# Variants of a nanobody against an ASPP2-like RA domain protein

The target was the apoptosis-stimulating of p53 protein 2-like RA domain-containing protein, from Euteleostomi.

Target sequence: MLNFDCRSMILTVYLSDGEQALTEVPITPETSCRDVVEFCKEPGESGCHLAEVWRGNERAIPFEHMMYEHLQKWGPRKQEVKFFLRHEDSPTESSDQGGCNSNPFAVCN

Starting nanobody, numbered sequentially along the chain: QGQLVESGGGLVQPGGSLRLSCADAGDNFSRYVMAWYRQAPGKERELVARIMNEKFTDYADFVKGRFTISRDNAKSTLYLQMNSLKPEDTAMYYCARAAIRSWLEEAFGYWGQGTRVTVSA

Predicted complex (target, then binder):
Amino acid sequence: MLNFDCRSMILTVYLSDGEQALTEVPITPETSCRDVVEFCKEPGESGCHLAEVWRGNERAIPFEHMMYEHLQKWGPRKQEVKFFLRHEDSPTESSDQGGCNSNPFAVCN
Amino acid sequence: QGQLVESGGGLVQPGGSLRLSCADAGDNFSRYVMAWYRQAPGKERELVARIMNEKFTDYADFVKGRFTISRDNAKSTLYLQMNSLKPEDTAMYYCARAAIRSWLEEAFGYWGQGTRVTVSA
């Protein structure tokens, strides 16, 4: 039996809004958001970040977040969240004019 | 896609070391997960180690710190440093490359012909 890590999971990251292209990335407690972006982007690409979308609300995940813990904080709702590789100059959270304040995932419920 | 060619196998005494290499003649080496598999006589092929980059590496439990997988994207070459070799490590060792951008074993679609490693007194 292969044992690669008893605390790991696979994260699906979509490469476009059409969800036709995707990447499957391993997440361990040591995996940062930056590591996920590096796994997903094409060699030589720049300006990428990881976004999470829940109920139509999109939020950029800070590069320094540890993804295993981040996903655990979603708990059961992580099944409703989709993750995307985006090309932006900065994380886009403030573009949601109809949502709550600067943290729609923690406040709007 | 290109051909995967393994080298570096041979006969070694228990406790010895070998370094396996796998050259990939194809394009876009750096885009895909690479792996080493092995198959001993009468056994199923099994994953030894896999790598996307230095932050994404994984080893089978039986490795127990004895092997190190690495890749050199500039040379399109995958490596396996094998130390403290045991008779149980005797097998054909195969290089594998994912055919799609995925960490999962199901994604491996390109395989080399293998290099033999024999560990005996």

None of these binders was made or assayed, so every structure and every effect on binding is a prediction.

1. The predicted effect of Lys55→Gln on binding, judged against the starting design as parent, was a large reduction. Lys55, in the binder's CDR2, had rested against Asp35 on a target helix, and the mutant could not be placed reliably on the target. Glutamine is shorter and uncharged, so losing a positive charge beside that acidic residue may have been the cause.

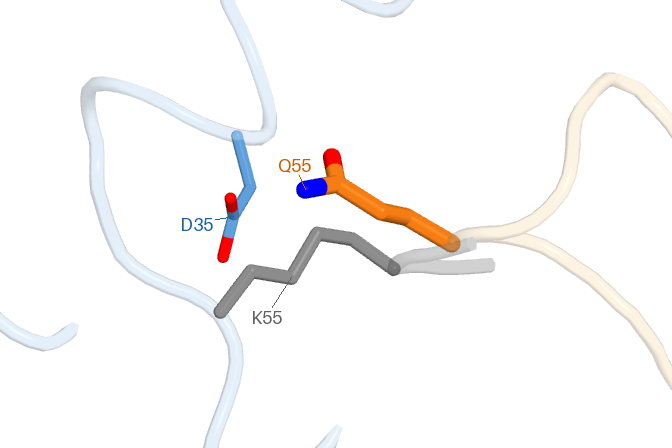
Lys55→Gln beside target Asp35, with the old side chain in gray, the new one in orange and the target's residues in blue. The close-ups each come from a single predicted structure, whose polar contacts are dashed; some don't hold up in repeat predictions, and the text doesn't count them.

2. In the Met52→Gln + Arg101→Lys mutant, modelled engagement with the target likely remained steady. Gln52 in CDR2 lay against target Phe39, as the methionine had. In CDR3, Arg101 had formed a salt bridge with target Glu42 and hydrogen bonds to the backbone of Phe39, Cys40 and Lys41, whereas the lysine leaned on target Thr23 and Cys40. The exchange brought no net gain, and the parent stayed.

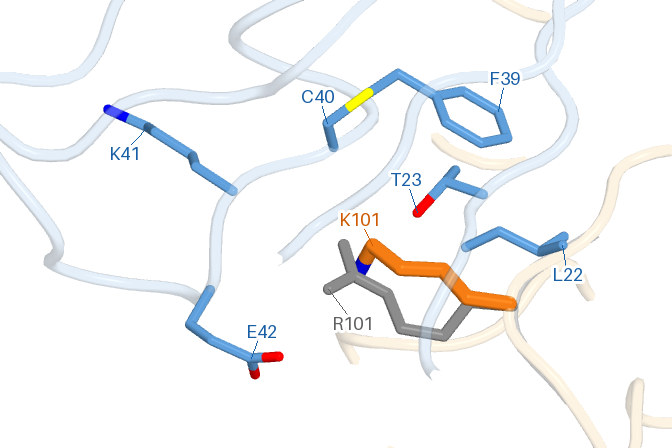
Arg101→Lys among target Leu22, Thr23, Phe39, Cys40, Lys41 and Glu42.

3. It seemed that Tyr59→Ile + Arg101→Lys, placed in the parent, was favorable to predicted binding. Tyr59 in CDR2 had only grazed target Asn3 and Phe4, and the isoleucine made no lasting contact. Binder Lys101 again met target Thr23 and Cys40, now adding a backbone hydrogen bond with Thr23 and a hydrogen bond to the Lys41 backbone. The same lysine had just appeared in a neutral pair, so neither mutation could take the credit alone. Both were carried forward into the new parent.

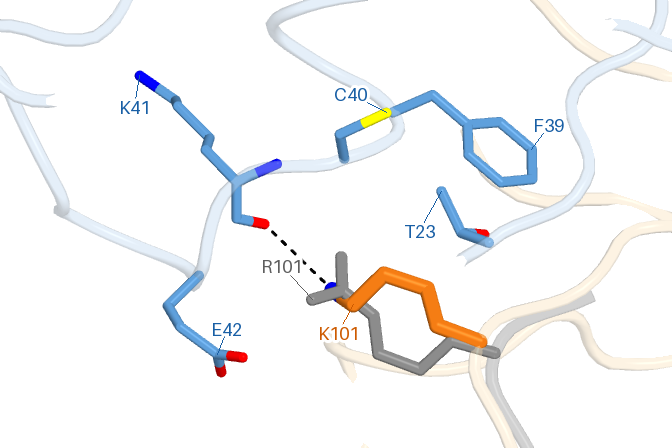
Arg101→Lys with target Thr23 and the stretch from Phe39 to Glu42.

4. Arg31→Tyr + Phe56→Asn was predicted to leave the nanobody far less able to bind. Arg31 in CDR1 had paired with target Glu42 and touched Pro43, while Phe56 in CDR2 had spread across target Val25, Pro26, Thr31, Asp35 and Phe39. No dependable complex emerged for the mutant. A small amide probably covered that largely nonpolar patch poorly, although the lost charge at position 31 may also have mattered.

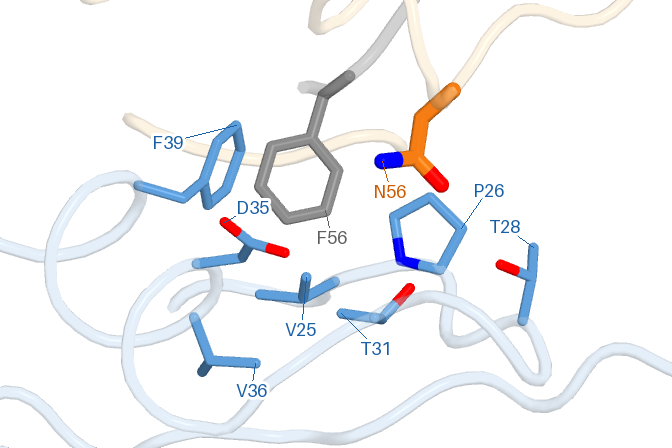
Phe56→Asn facing target Val25, Pro26, Thr31, Asp35 and Phe39.

5. Against the parent, the computed effect of Arg31→Met + Leu104→Phe was a steep drop in binding. Methionine could not keep the salt bridge to target Glu42. Leu104 in CDR3 had sat against Ile10 and Glu24 on the target's strands, where a rigid ring might fit less well. With the mutant's position uncertain, the contacts could not show which mutation cost more.

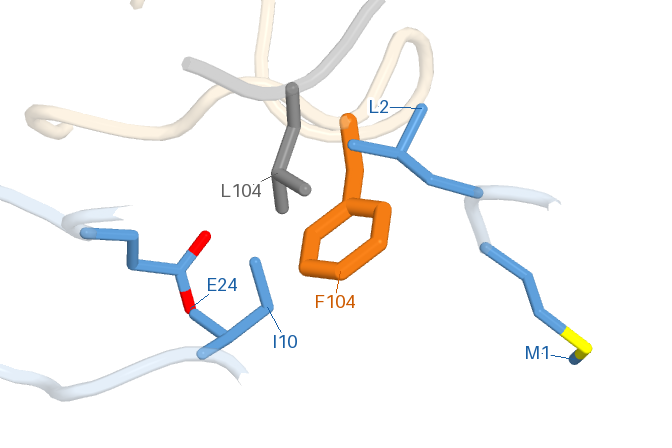
Leu104→Phe near target Met1, Leu2, Ile10 and Glu24.

6. The predicted engagement of the Trp103→Phe + Leu104→Ser mutant likely faded sharply. In the parent's CDR3, Trp103 had lain against target Pro26 and Phe39 while its backbone hydrogen-bonded to that of Glu24, and Leu104 had covered target Ile10. The mutant found no convincing binding arrangement. Shrinking both neighbors presumably removed much of the loop's nonpolar contact surface.

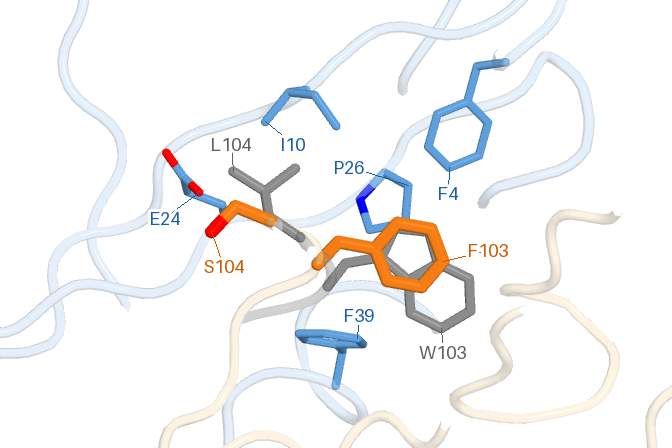
Trp103→Phe + Leu104→Ser with target Phe4, Ile10, Glu24, Pro26 and Phe39.

7. Placed in the parent, Met52→Ala + Leu104→Ser appeared strongly unfavorable to modelled binding. Binder Met52 had reached target Phe39, and Leu104 had reached target Ile10 and Glu24. Both replacements were much shorter and may have left gaps, but the mutant's placement was too doubtful to confirm this.

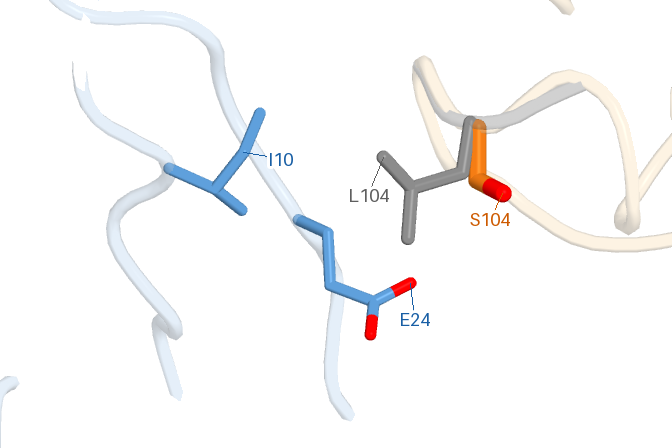
Leu104→Ser near target Ile10 and Glu24, with the mutant laid onto the parent's pose.

8. The Ser102→Leu + Trp103→Leu mutant was expected to be much less capable of binding. Ser102 in CDR3 had hydrogen-bonded to target Glu24, and leucine has no hydroxyl to offer. At position 103, leucine also lacked the broad ring that had met target Pro26 and Phe39. Either loss could explain why no well-defined complex was obtained.

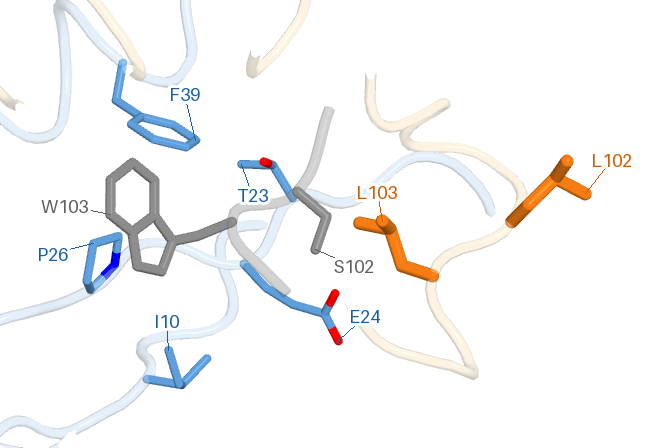
Ser102→Leu + Trp103→Leu superimposed on the parent's pose, with target Ile10, Thr23, Glu24, Pro26 and Phe39.

9. The effect of Phe56→Arg, judged against the parent, was a large loss of predicted binding. The binder's phenyl ring had bridged from target Val25 and Pro26 on a strand to Asp35 and Phe39 on the helix, and with arginine the nanobody had no clear seat. This mutation came alone, suggesting that the patch needed a nonpolar partner even with an acidic residue at its edge.

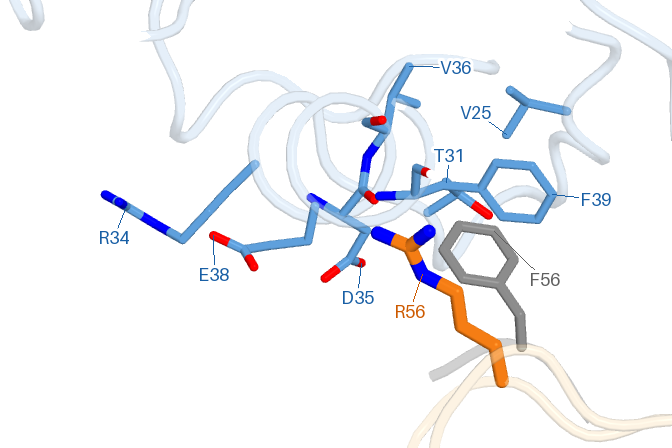
Phe56→Arg laid onto the parent's pose, near target Val25, Thr31, Arg34, Asp35, Glu38 and Phe39.

10. With Val33→Ile + Phe56→Val, computed engagement likely fell a long way. Val33 in CDR1 had touched target Phe39, which binder Phe56 also contacted, and the mutant's own contacts could not be trusted. Valine kept position 56 nonpolar but may have been too short to span the patch, while the larger isoleucine may have crowded target Phe39.

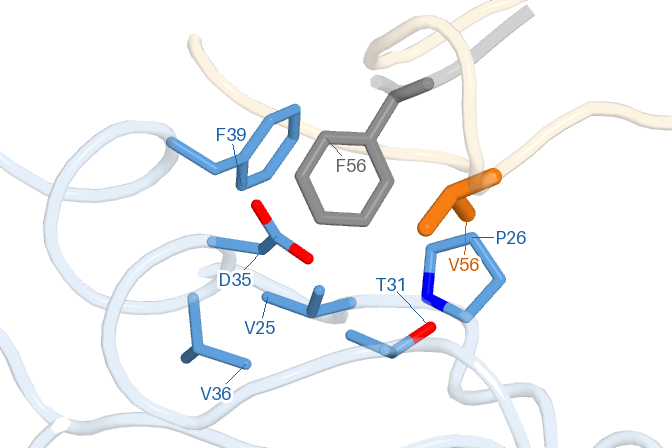
Phe56→Val opposite target Val25, Pro26, Thr31, Asp35, Val36 and Phe39.

11. It seemed that Val33→Trp + Lys101→Gly was highly unfavorable to predicted binding. Tryptophan added great bulk where valine had fitted against target Phe39. Glycine removed the side chain that had lain along target Thr23 and Cys40, and it probably loosened CDR3. No reliable structure was available to separate these explanations.

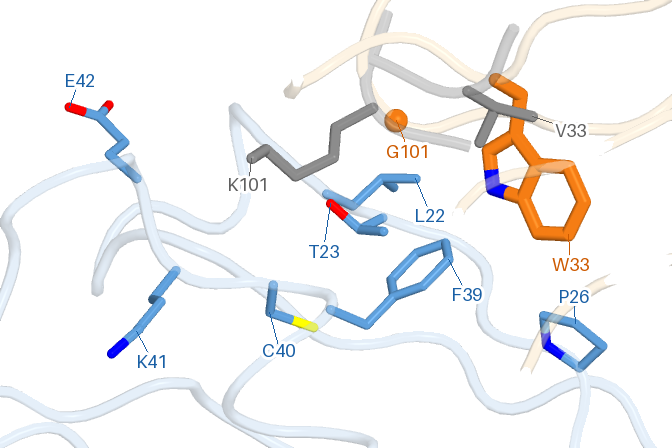
Val33→Trp + Lys101→Gly with target Thr23, Pro26, Phe39, Cys40, Lys41 and Glu42.

12. Arg31→Gly + Leu104→Phe was predicted to leave the binder far less able to hold the target. Glycine gave up the arginine's contacts with target Glu42 and Pro43, and phenylalanine enlarged the side chain facing target Ile10. As in mutant 5, the binding mode was unresolved, and the penalty could have come from either position.

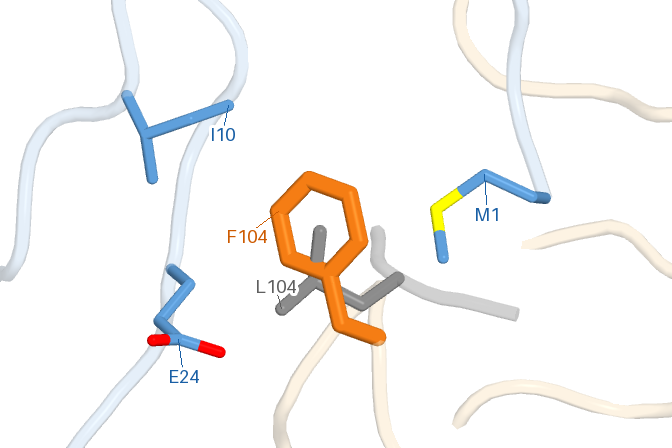
Leu104→Phe beside target Met1, Ile10 and Glu24.

13. The modelled effect of Ile100→Arg on binding, relative to the parent, was an improvement. Ile100 in CDR3 had made no consistent contact, whereas the arginine formed a salt bridge with target Glu24, a residue already engaged by binder Ser102 and Trp103. A long, positive side chain apparently put an idle position to work on the same acid. This mutant became the parent.

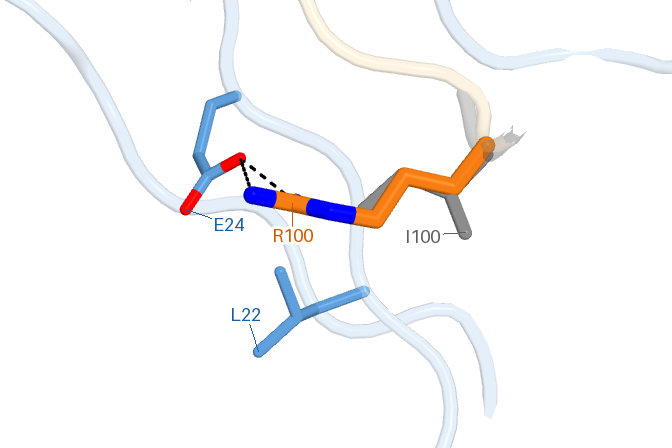
Ile100→Arg with target Leu22 and Glu24.

14. The Leu104→Ser mutant's predicted engagement likely weakened greatly. The binder's leucine had nestled against target Ile10 and Glu24, but serine lost Ile10 and only brushed Glu24. Seen alone, the mutation pointed to a need for nonpolar bulk here. It might also have been enough to account for mutants 6 and 7, whatever their other mutations did.

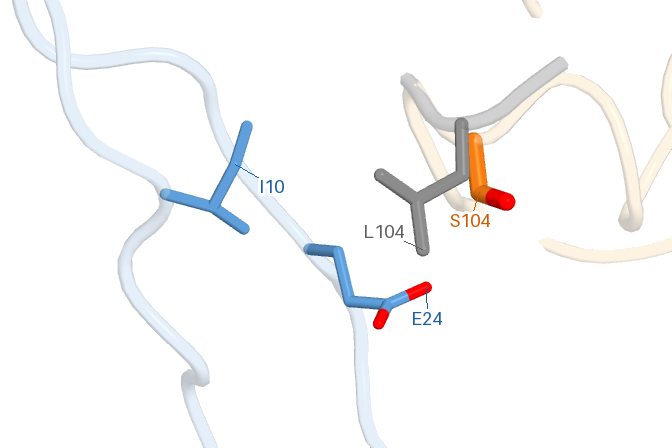
Leu104→Ser facing target Ile10 and Glu24.

15. In the parent, Met52→Gln + Leu104→Ser seemed very unfavorable to computed binding. Gln52 kept the contact with target Phe39, while Ser104 again scarcely reached target Glu24. Elsewhere in CDR3, Arg100 lost its salt bridge to target Glu24, Lys101 its packing against target Thr23, and Ser102 its packing against Glu24. The leucine may therefore have helped seat the whole loop, though the glutamine could have contributed to these losses.

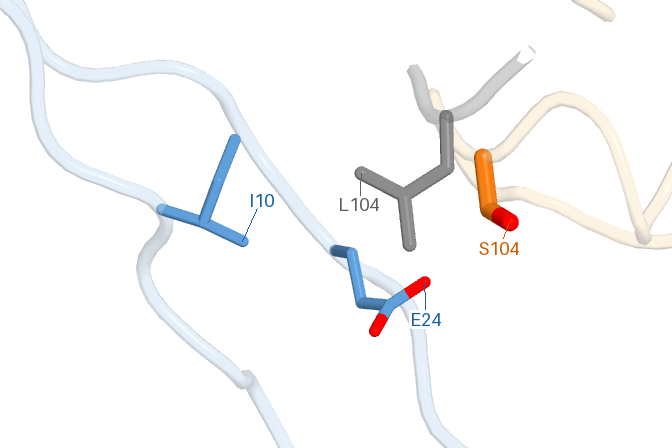
Leu104→Ser in the double mutant, beside target Ile10 and Glu24.

16. Met52→Lys + Thr57→Ile was expected to leave the nanobody better able to bind. Lys52 still lay against target Phe39, presumably through its hydrocarbon stem. Also in CDR2, Thr57 had lacked a stable partner, and the more nonpolar isoleucine reached target Met1. Binder Lys101 gained a backbone-to-backbone hydrogen bond with target Glu24 and a hydrogen bond to the Cys40 backbone, while giving up its bond to Thr23 and its packing on Cys40. Binder Arg31 lost touch with target Pro43. Neither mutation was tried alone, and they went forward together as the new parent.

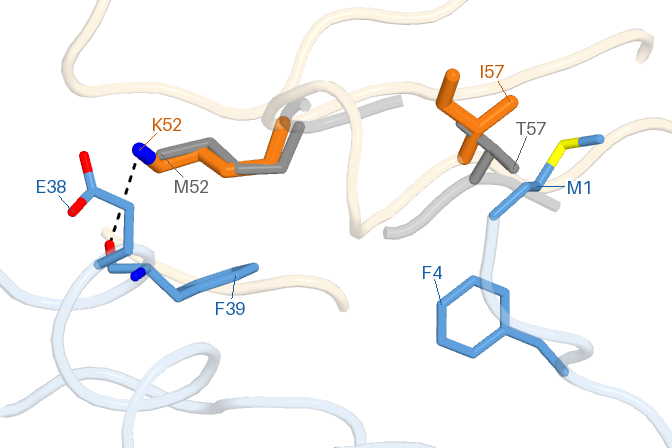
Met52→Lys + Thr57→Ile with target Met1, Phe4, Glu38 and Phe39.

17. The predicted effect of Arg31→Tyr + Leu104→Phe, against that parent, was a large reduction in binding. Tyr31 touched target Glu42 and Pro43, but a hydrogen bond to Glu42 replaced the salt bridge. Phe104 contacted target Ile10 and Glu24, where this parent's leucine had met only Ile10. Meanwhile, binder Arg100 lost its salt bridge to target Glu24, and Lys101 lost its backbone bond to Glu24 and its contact with target Thr23. The larger ring may have displaced CDR3, although its effect could not be separated from the lost charge at position 31.

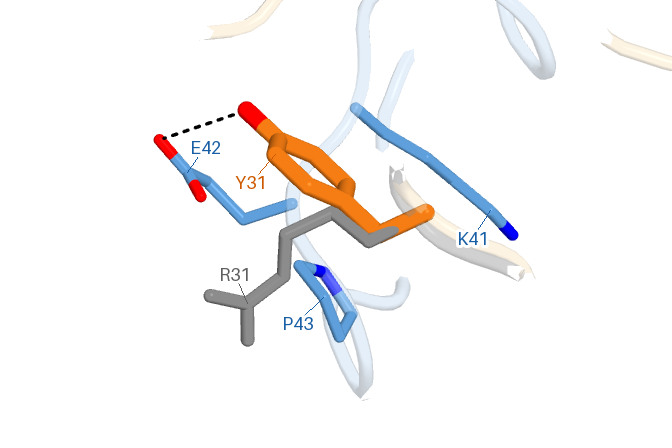
Arg31→Tyr near target Lys41, Glu42 and Pro43, with the parent laid onto the mutant's pose.

The best design overall was mutant 16, which carried Met52→Lys + Thr57→Ile + Tyr59→Ile + Ile100→Arg + Arg101→Lys. It was predicted to bind far better than the starting design, and its interface was modelled with confidence.

Its sequence was: QGQLVESGGGLVQPGGSLRLSCADAGDNFSRYVMAWYRQAPGKERELVARIKNEKFIDIADFVKGRFTISRDNAKSTLYLQMNSLKPEDTAMYYCARAARKSWLEEAFGYWGQGTRVTVSA

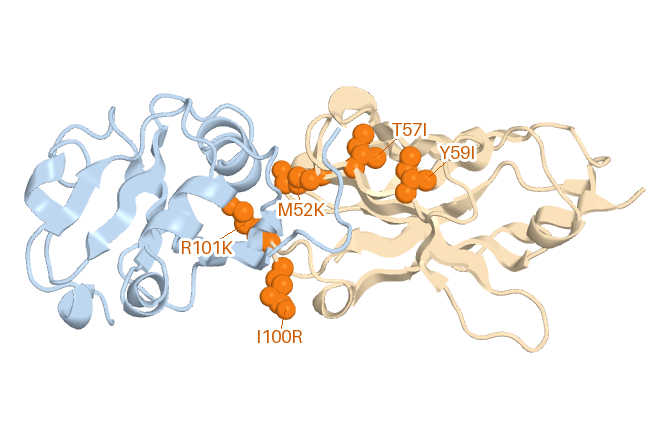
The whole final complex, with the target in pale blue, the binder in pale orange and the side chains that differ from the start as orange spheres.

For this target, the predictions favored nonpolar anchors in CDR2 and CDR3. Binder Phe56 covered the patch around target Val25, Pro26 and Phe39, extending to Leu2 and Phe4 in the final design, and binder Leu104 met target Ile10. Single mutations supported the importance of both. Binder Trp103 supplied a broad ring against target Phe4, Pro26 and Phe39, although it was only ever changed in pairs. Position 52 reached target Phe39 with methionine, glutamine or lysine, suggesting that a long, flexible side chain suited it, and isoleucine at 57 added contact with target Met1.

Around those anchors, the predictions favored positive side chains facing the target's acids: binder Lys55 at Asp35, Arg100 at Glu24, and Arg31 and Lys101 at Glu42. Hydrogen bonds from Ser102 and the CDR3 backbone also held target Glu24. The clearest things to avoid were glutamine in place of the charge at 55, arginine in place of the ring at 56, and a small polar residue at 104. Replacing Arg31, enlarging Val33 or enlarging Leu104 also went with much weaker predicted binding, but always alongside another mutation.